The starting design is a nanobody of 121 residues that sits against two helices and the adjoining loops of its target, thioredoxin domain-containing protein 17 from Meloidogyne. Every structure and outcome described here is computed, and none rests on a binding measurement.

Target sequence: MKQIEVFGHDELNKKISELPKDEVIIIYFVGTKLEETGKSWCSDCVKAEPSIEETLLELKALNVIFLVCNVGNKEEWNNPNNPIKMDDKFGIKCIPTMVVFDIEKGCVGKEKLEKDEDFMDSGNIVSFIVSSTH

Starting design: EVQLVESGGGVVQPGGSLRLSCAASGFTISKDFMSWVRQAPGKGPEWVSSITGRHRLKLYADSVKGRFTISRDNSKNTLYLQMNSLRPEDTALYYCARDVPPGDPVPDNYSSQGTLVTVSS

The predicted pose of the binder on its target:
């Protein structure tokens, strides 16, 4: 998969506007990494990392865009007015969350991965990505 | 170094079955995204099926779904394509390939000879 990383709501929307209209992409929302540790401030995001890494390796040849969206630091994410939280077209309430986004329709698909157990097995993530994009 | 050798093609009547094999050497097939691609006479290459690495998730072109089954035998480092209910439009030269995803573009520069499947009355 082609990996793209963005930071915050403005970068996310700008990147989406630059992609082909007929694309369906995976968006993975995570807490921003701390400079001191190189790890997300979000402990659930850190716990998901091994399964995400295994998924990216297994699906490396798949012609799908995997967009990592950093939602901000802990204070920015805990703000109820966080622009990513307020943007109904993504429909996210917690992190980590993985969605399928249809650029032409400008909305997410019916299903998403948002529970802690969804990210503990790379098989769940692999199945989600493949079924959502093929 | 890396070699893929296809076999198991032949002439079969419509409704028949064939099992294609792809023997791999120079890498371990069990962890790779592996695909079958076919090229009918006078046409461009067409993606047929893929199997993912560790979780063995199988993908099929709509034209073959329900009739073809991709599989792999790790002990033999060999990829398979079971083809059932064969149709004249399945007539093609079949190649196995590493890291060829579904969709466009499909590579047309195979170093192997492939294996020919002819479905004819």
């Amino acid at each position: 998969m082609k990996q793209i990383e963005v930071f915050g709501h403005d970068e996310l929307n700008k990147k989406i506007s630059e992609l082909p209209k007929d694309e369906v992409i995976i968006i993975y929302f995570v807490g921003t990494k701390l400079e001191e540790t190189g790890k997300s401030w979000c402990s659930d995001c850190v716990k998901a990392e091994p399964s995400i890494e295994e998924t990216l390796l297994e699906l490396k040849a798949l012609n799908v865009i995997f967009l990592v969206c950093n939602v901000g630091n802990k204070e920015e994410w805990n703000n109820p007015n966080n622009p990513i939280k307020m943007d109904d077209k993504f429909g996210i309430k917690c992190i980590p969350t993985m969605v399928v986004f249809d650029i032409e329709k400008g909305c997410v698909g019916k299903e998403k991965l948002e529970k802690d157990e969804d990210f503990m097995d790379s098989g769940n993530i692999v199945s989600f990505i493949v079924s959502s994009t093929h | 170094e890396v070699q893929l050798v296809e076999s198991g093609g032949g002439v079969v009547q419509p409704g028949g079955s064939l099992r294609l094999s792809c023997a791999a050497s120079g890498f371990t097939i069990s962890k790779d995204f592996m695909s079958w691609v076919r090229q009918a006479p006078g046409k461009g290459p067409e993606w047929v099926s893929s199997i993912t690495g560790r979780h063995r998730l199988k993908l099929y072109a709509d034209s073959v779904k329900g009739r073809f089954t991709i599989s792999r035998d790790n002990s033999k480092n060999t990829l398979y394509l079971q083809m059932n209910s064969l149709r004249p439009e399945d007539t093609a030269l079949y190649y196995c390939a590493r890291d060829v995803p579904p969709g466009d573009p499909v590579p047309d520069n195979y170093s192997s000879q492939g294996t020919l499947v002819t479905v004819s009355s």

Residues are numbered sequentially along each chain, not by an antibody convention. Binder residues T52 to H55 gather around target E58 and hydrogen-bond to it through side chains and backbone. Binder L57 and L59 cover a largely nonpolar surface around target V126 and V130, while binder F33, D99, P101 and P102 meet the target loop from A61 to N63. Each variant is made from the working design, the best so far, and compared with it.

The first mutation, L57R, replaces a binder leucine that rests on target V126, S127 and V130. It is predicted to be damaging, and the variant cannot be placed reliably on the target. A charged side chain is probably a poor partner for two valines.

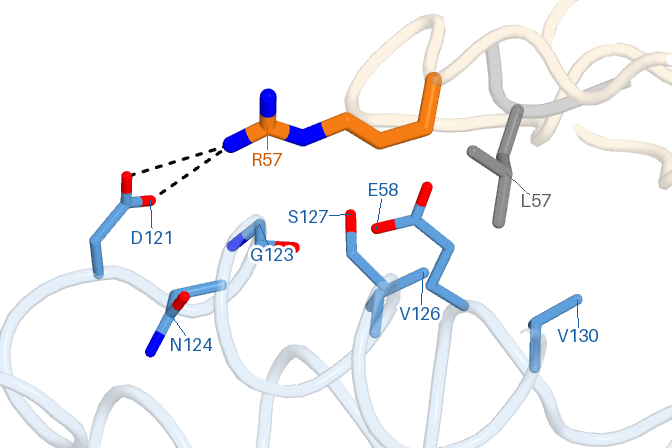
L57R is shown near target V126, S127 and V130, with the old side chain gray, the new one orange and target residues blue. Only one of the repeated predictions is pictured each time, with dashes for its possible hydrogen bonds; the text goes by what most predictions agree on, which may be fewer bonds.

T52D changes the binder threonine that lies against target E58 and hydrogen-bonds to it. The variant scores below the working design and has no dependable pose. Aspartate lacks the hydroxyl donor and would likely repel the glutamate.

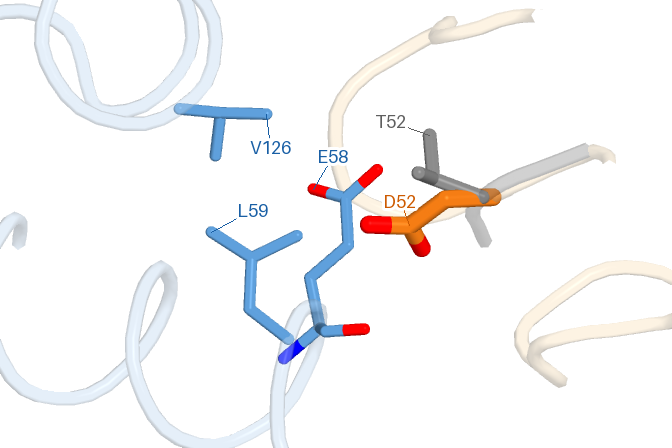
T52D is laid onto the earlier design's pose, beside target E58, L59 and V126.

In P101M, methionine replaces a binder proline that contacts target A61, L62 and N63. This is predicted to be damaging, and the binding geometry becomes uncertain. The proline ring may hold the binder loop in a shape that a flexible side chain cannot maintain.

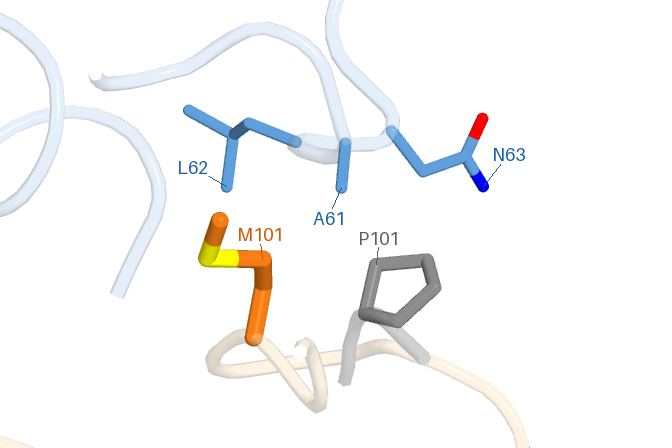
P101M is shown with target A61, L62 and N63.

The next variant combines F33Y and H55S. Binder F33 leans on target A61 and L62, while H55 fits against target E58, S122 and G123, hydrogen-bonding to E58 and the G123 backbone. The pair scores below the working design, with no clear placement. Serine may be too short to bridge the two helices, or the tyrosine hydroxyl may fit poorly, but the effects cannot be separated.

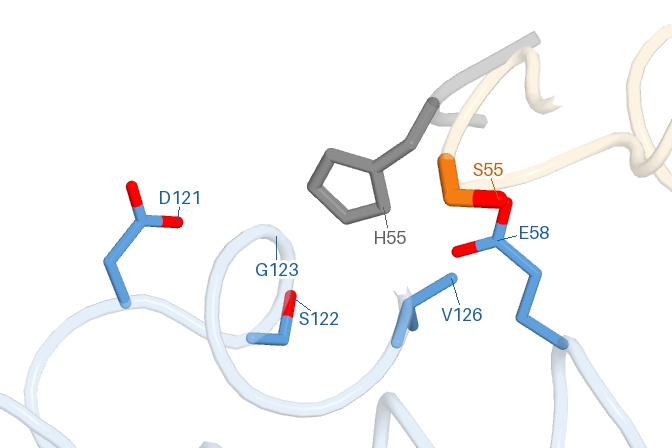
H55S is overlaid on the earlier design's pose, near target E58, S122 and G123.

R54K exchanges one positive side chain for another where the binder arginine makes a backbone hydrogen bond to target E58. The mutation is predicted to be advantageous and enters the working design. Lysine keeps that bond and adds a salt bridge with target E54. Since the charge is unchanged, the gain probably comes from how its shorter side chain positions that charge.

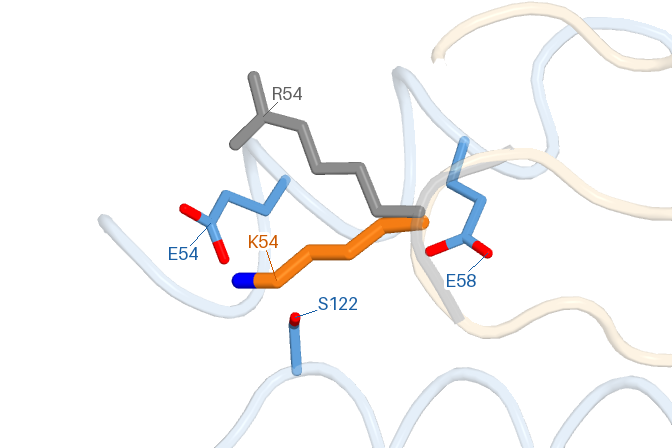
R54K is shown with target E54, E58 and S122.

D32Y puts an aromatic ring in place of a binder aspartate that only grazes target K60. The variant scores far below the working design. Tyrosine finds no lasting contact, although binder P101 gains one with target L62. Losing a negative charge near the lysine may matter, but the contacts alone do not explain so large a drop.

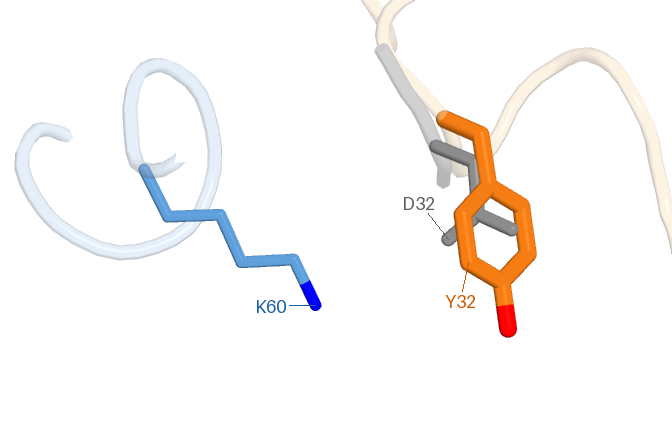
D32Y is shown beside target K60.

P101I alters a proline that, in the working design, lightly brushes target A61 and N63. It is predicted to be severely damaging, and no reliable pose emerges. With methionine and isoleucine both falling short, the proline's value seems to lie more in backbone shape than in nonpolar contact.

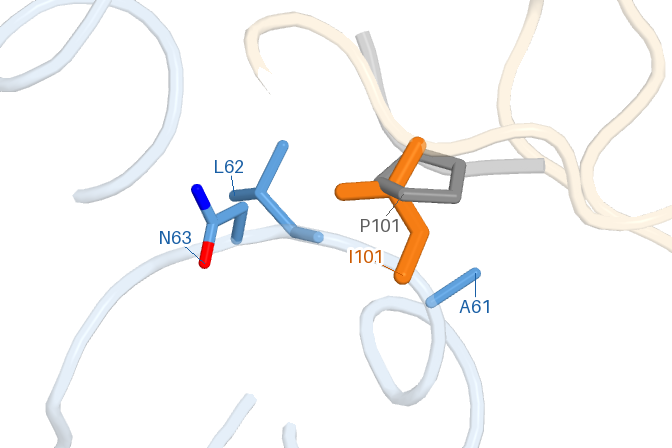
P101I is shown with target A61, L62 and N63.

G53L and L59W are made together. Binder G53 offers a backbone hydrogen bond to target E58, and binder L59 lies on target V130 and H134. This variant scores far below the working design and lacks a trustworthy placement. Both mutations add bulk, so either could crowd the interface, and losing glycine might also strain the turn around E58.

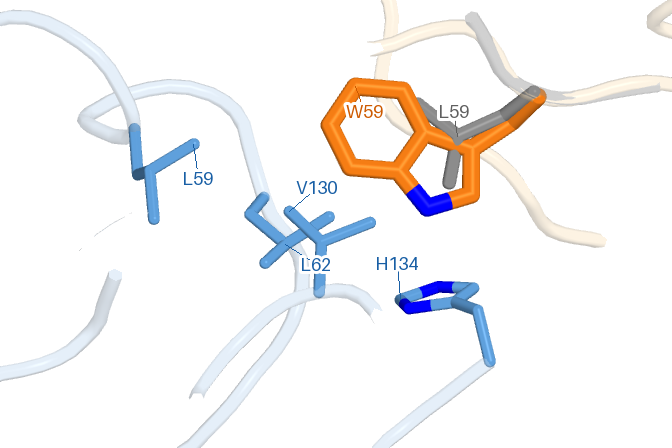
Binder L59W is laid onto the earlier design's pose, among target L59, L62, V130 and H134.

D32E lengthens by one methylene group the binder aspartate that scarcely reaches target K60. The variant scores above the working design and replaces it, carrying K54 along. Glutamate forms a salt bridge with K60. Read alongside D32Y, this suggests that the position benefits from a negative charge with enough reach, and that size alone does not help.

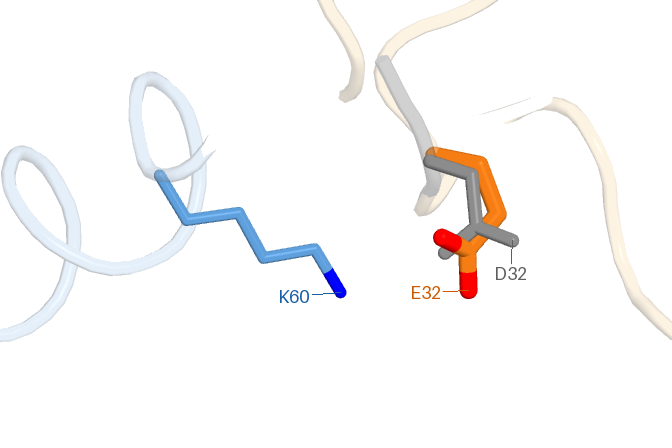
D32E is shown beside target K60.

K54R and D99A alter two charged binder residues. K54 pairs with target E54 and bonds through its backbone to E58, while D99 here pairs with target K60 and touches A61. The combination is predicted to be strongly damaging, leaving the pose unresolved. Both salt bridges may be lost. Arginine was compatible with the starting pose, which casts suspicion on D99A, although that mutation is not tested alone.

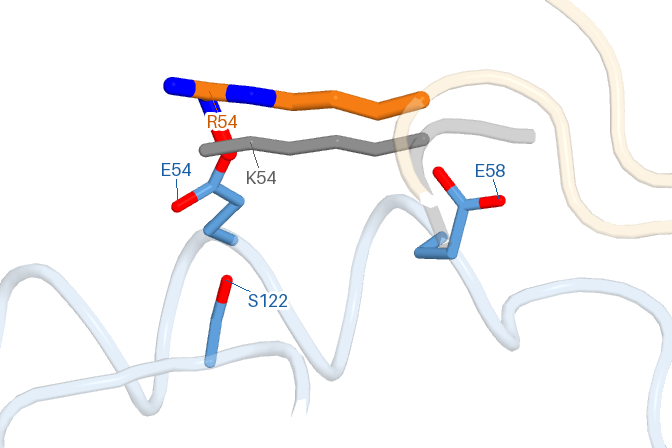
K54R is shown with target E54, E58 and S122.

Another variant joins K54H, at the lysine that engages target E54 and E58, with L59A, at the binder leucine covering target V130 and H134. It scores far below the working design and cannot be positioned with confidence. Histidine, shorter and mostly neutral, is unlikely to keep the salt bridge, and alanine would cover less nonpolar surface. Either or both could account for the loss.

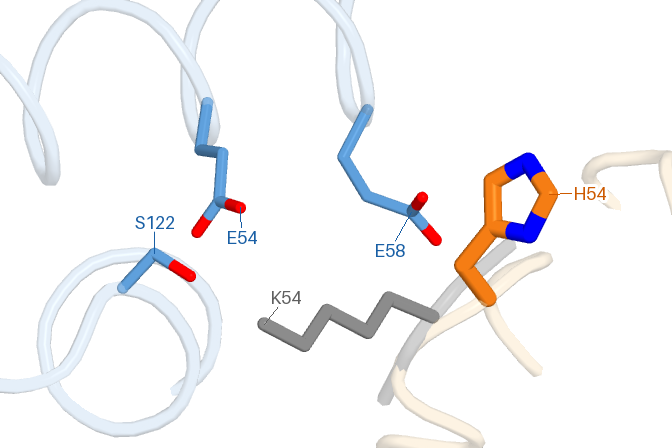
K54H is shown with target E54, E58 and S122.

P102G removes a binder proline ring that sits on target L62. The mutation is predicted to be highly damaging, and the model gives no firm arrangement of the complex. Glycine probably gives up the nonpolar contact and loosens the loop at the same time.

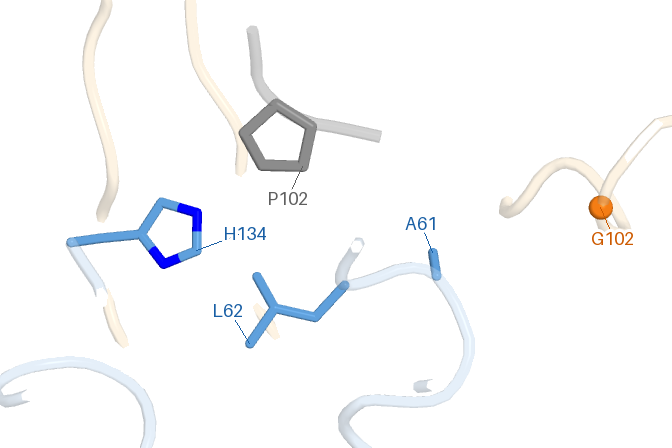
P102G is overlaid on the earlier design's pose, near target A61, L62 and H134.

R56G and D104G strip two side chains from the binder. R56 makes only glancing contact with target E58, and D104 hydrogen-bonds to target N63. Together they are predicted to be advantageous, and both join E32 and K54 in the working design. The glycines merely skim E58 and N63, and the hydrogen bond is gone, so the contacts do not explain the gain. Added backbone freedom may let the loops settle better, but neither mutation can be credited alone.

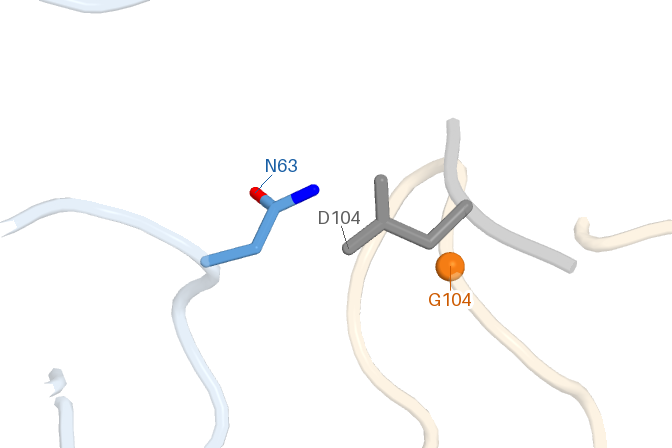
D104G is shown beside target N63.

F33G deletes the binder ring that now rests on target A61. The variant scores below the working design, and glycine keeps no persistent contact with the target. The phenylalanine likely fills space against the target loop and may also support neighbouring binder residues.

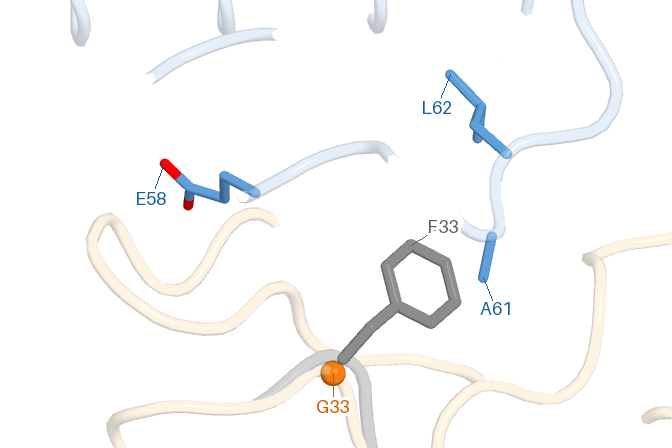
F33G is shown with target E58, A61 and L62.

T52W places tryptophan where the binder threonine hydrogen-bonds to target E58 and nestles against both it and target L59. It is predicted to be severely damaging, with no credible pose. The site probably has too little room for an indole. Taken with T52D, the result points to a need for a small, neutral hydrogen-bond donor.

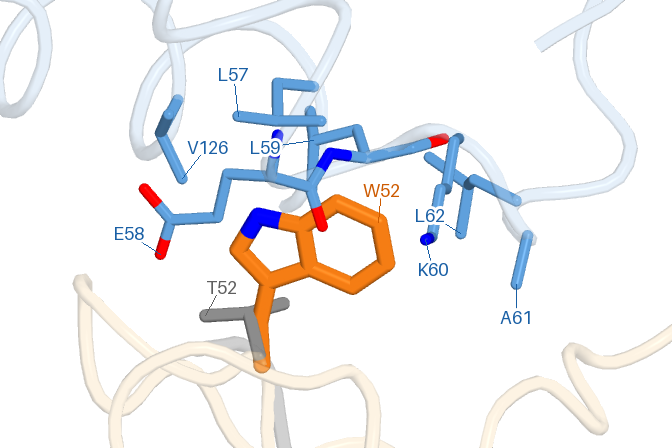
T52W is laid onto the earlier design's pose, near target E58, L59, L62 and V126.

L57V and N109D pair a change at the binder leucine lying on target V126 and V130 with one at an asparagine that has no regular target partner. The pair is predicted to be tolerated, scoring about level with the working design, and is not carried forward. V57 touches the same two valines, and D109 likewise finds no regular partner. Unlike arginine, a smaller nonpolar residue appears to preserve what position 57 contributes.

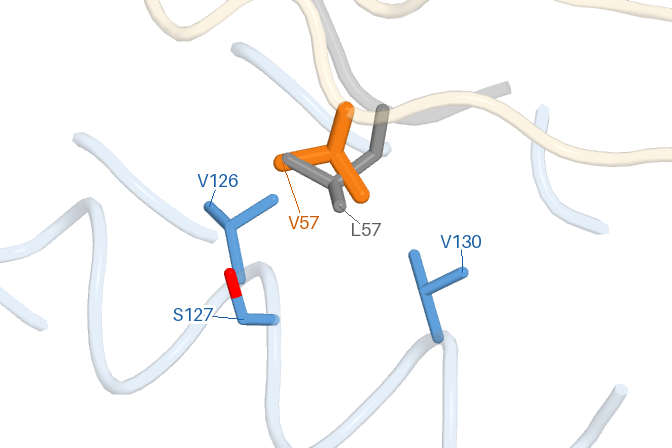
L57V is shown with target V126, S127 and V130.

The best design overall carries D32E, R54K, R56G and D104G. It scores far above the starting design, and its interface is predicted with confidence.

Final design: EVQLVESGGGVVQPGGSLRLSCAASGFTISKEFMSWVRQAPGKGPEWVSSITGKHGLKLYADSVKGRFTISRDNSKNTLYLQMNSLRPEDTALYYCARDVPPGGPVPDNYSSQGTLVTVSS

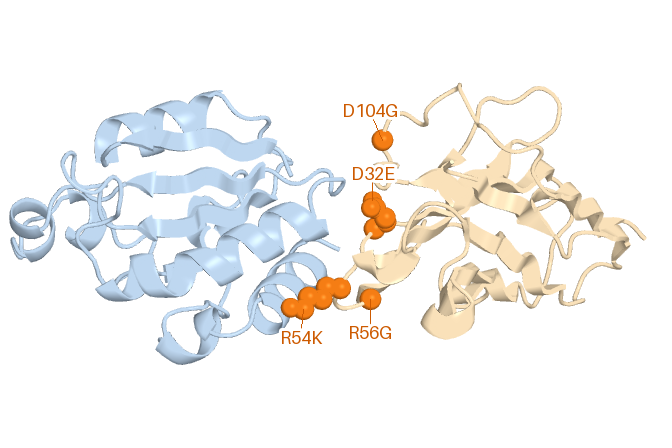
The final complex is shown with the target pale blue, the binder pale orange and the side chains that differ from the start as orange spheres.

Against this target, the predictions favor a binder that surrounds target E58 with hydrogen bonds, using a small neutral donor at position 52, the nearby backbone and H55, which also reaches the second helix. They favor aliphatic side chains of moderate size at binder positions 57 and 59, over target V126, V130 and H134. Along the target loop at A61 and L62, they favor keeping binder F33, P101 and P102, and probably D99. Charges do best when both sign and length suit the partner, as with binder K54 for target E54 and binder E32 near target K60, although only the first salt bridge appears in the final model. Glycines at binder positions 56 and 104 are favored as a pair. The changes to avoid in the binder, on these predictions, are negative charge or bulk at 52, arginine at 57, tyrosine at 32, removal of the ring at 33 and replacement of either loop proline.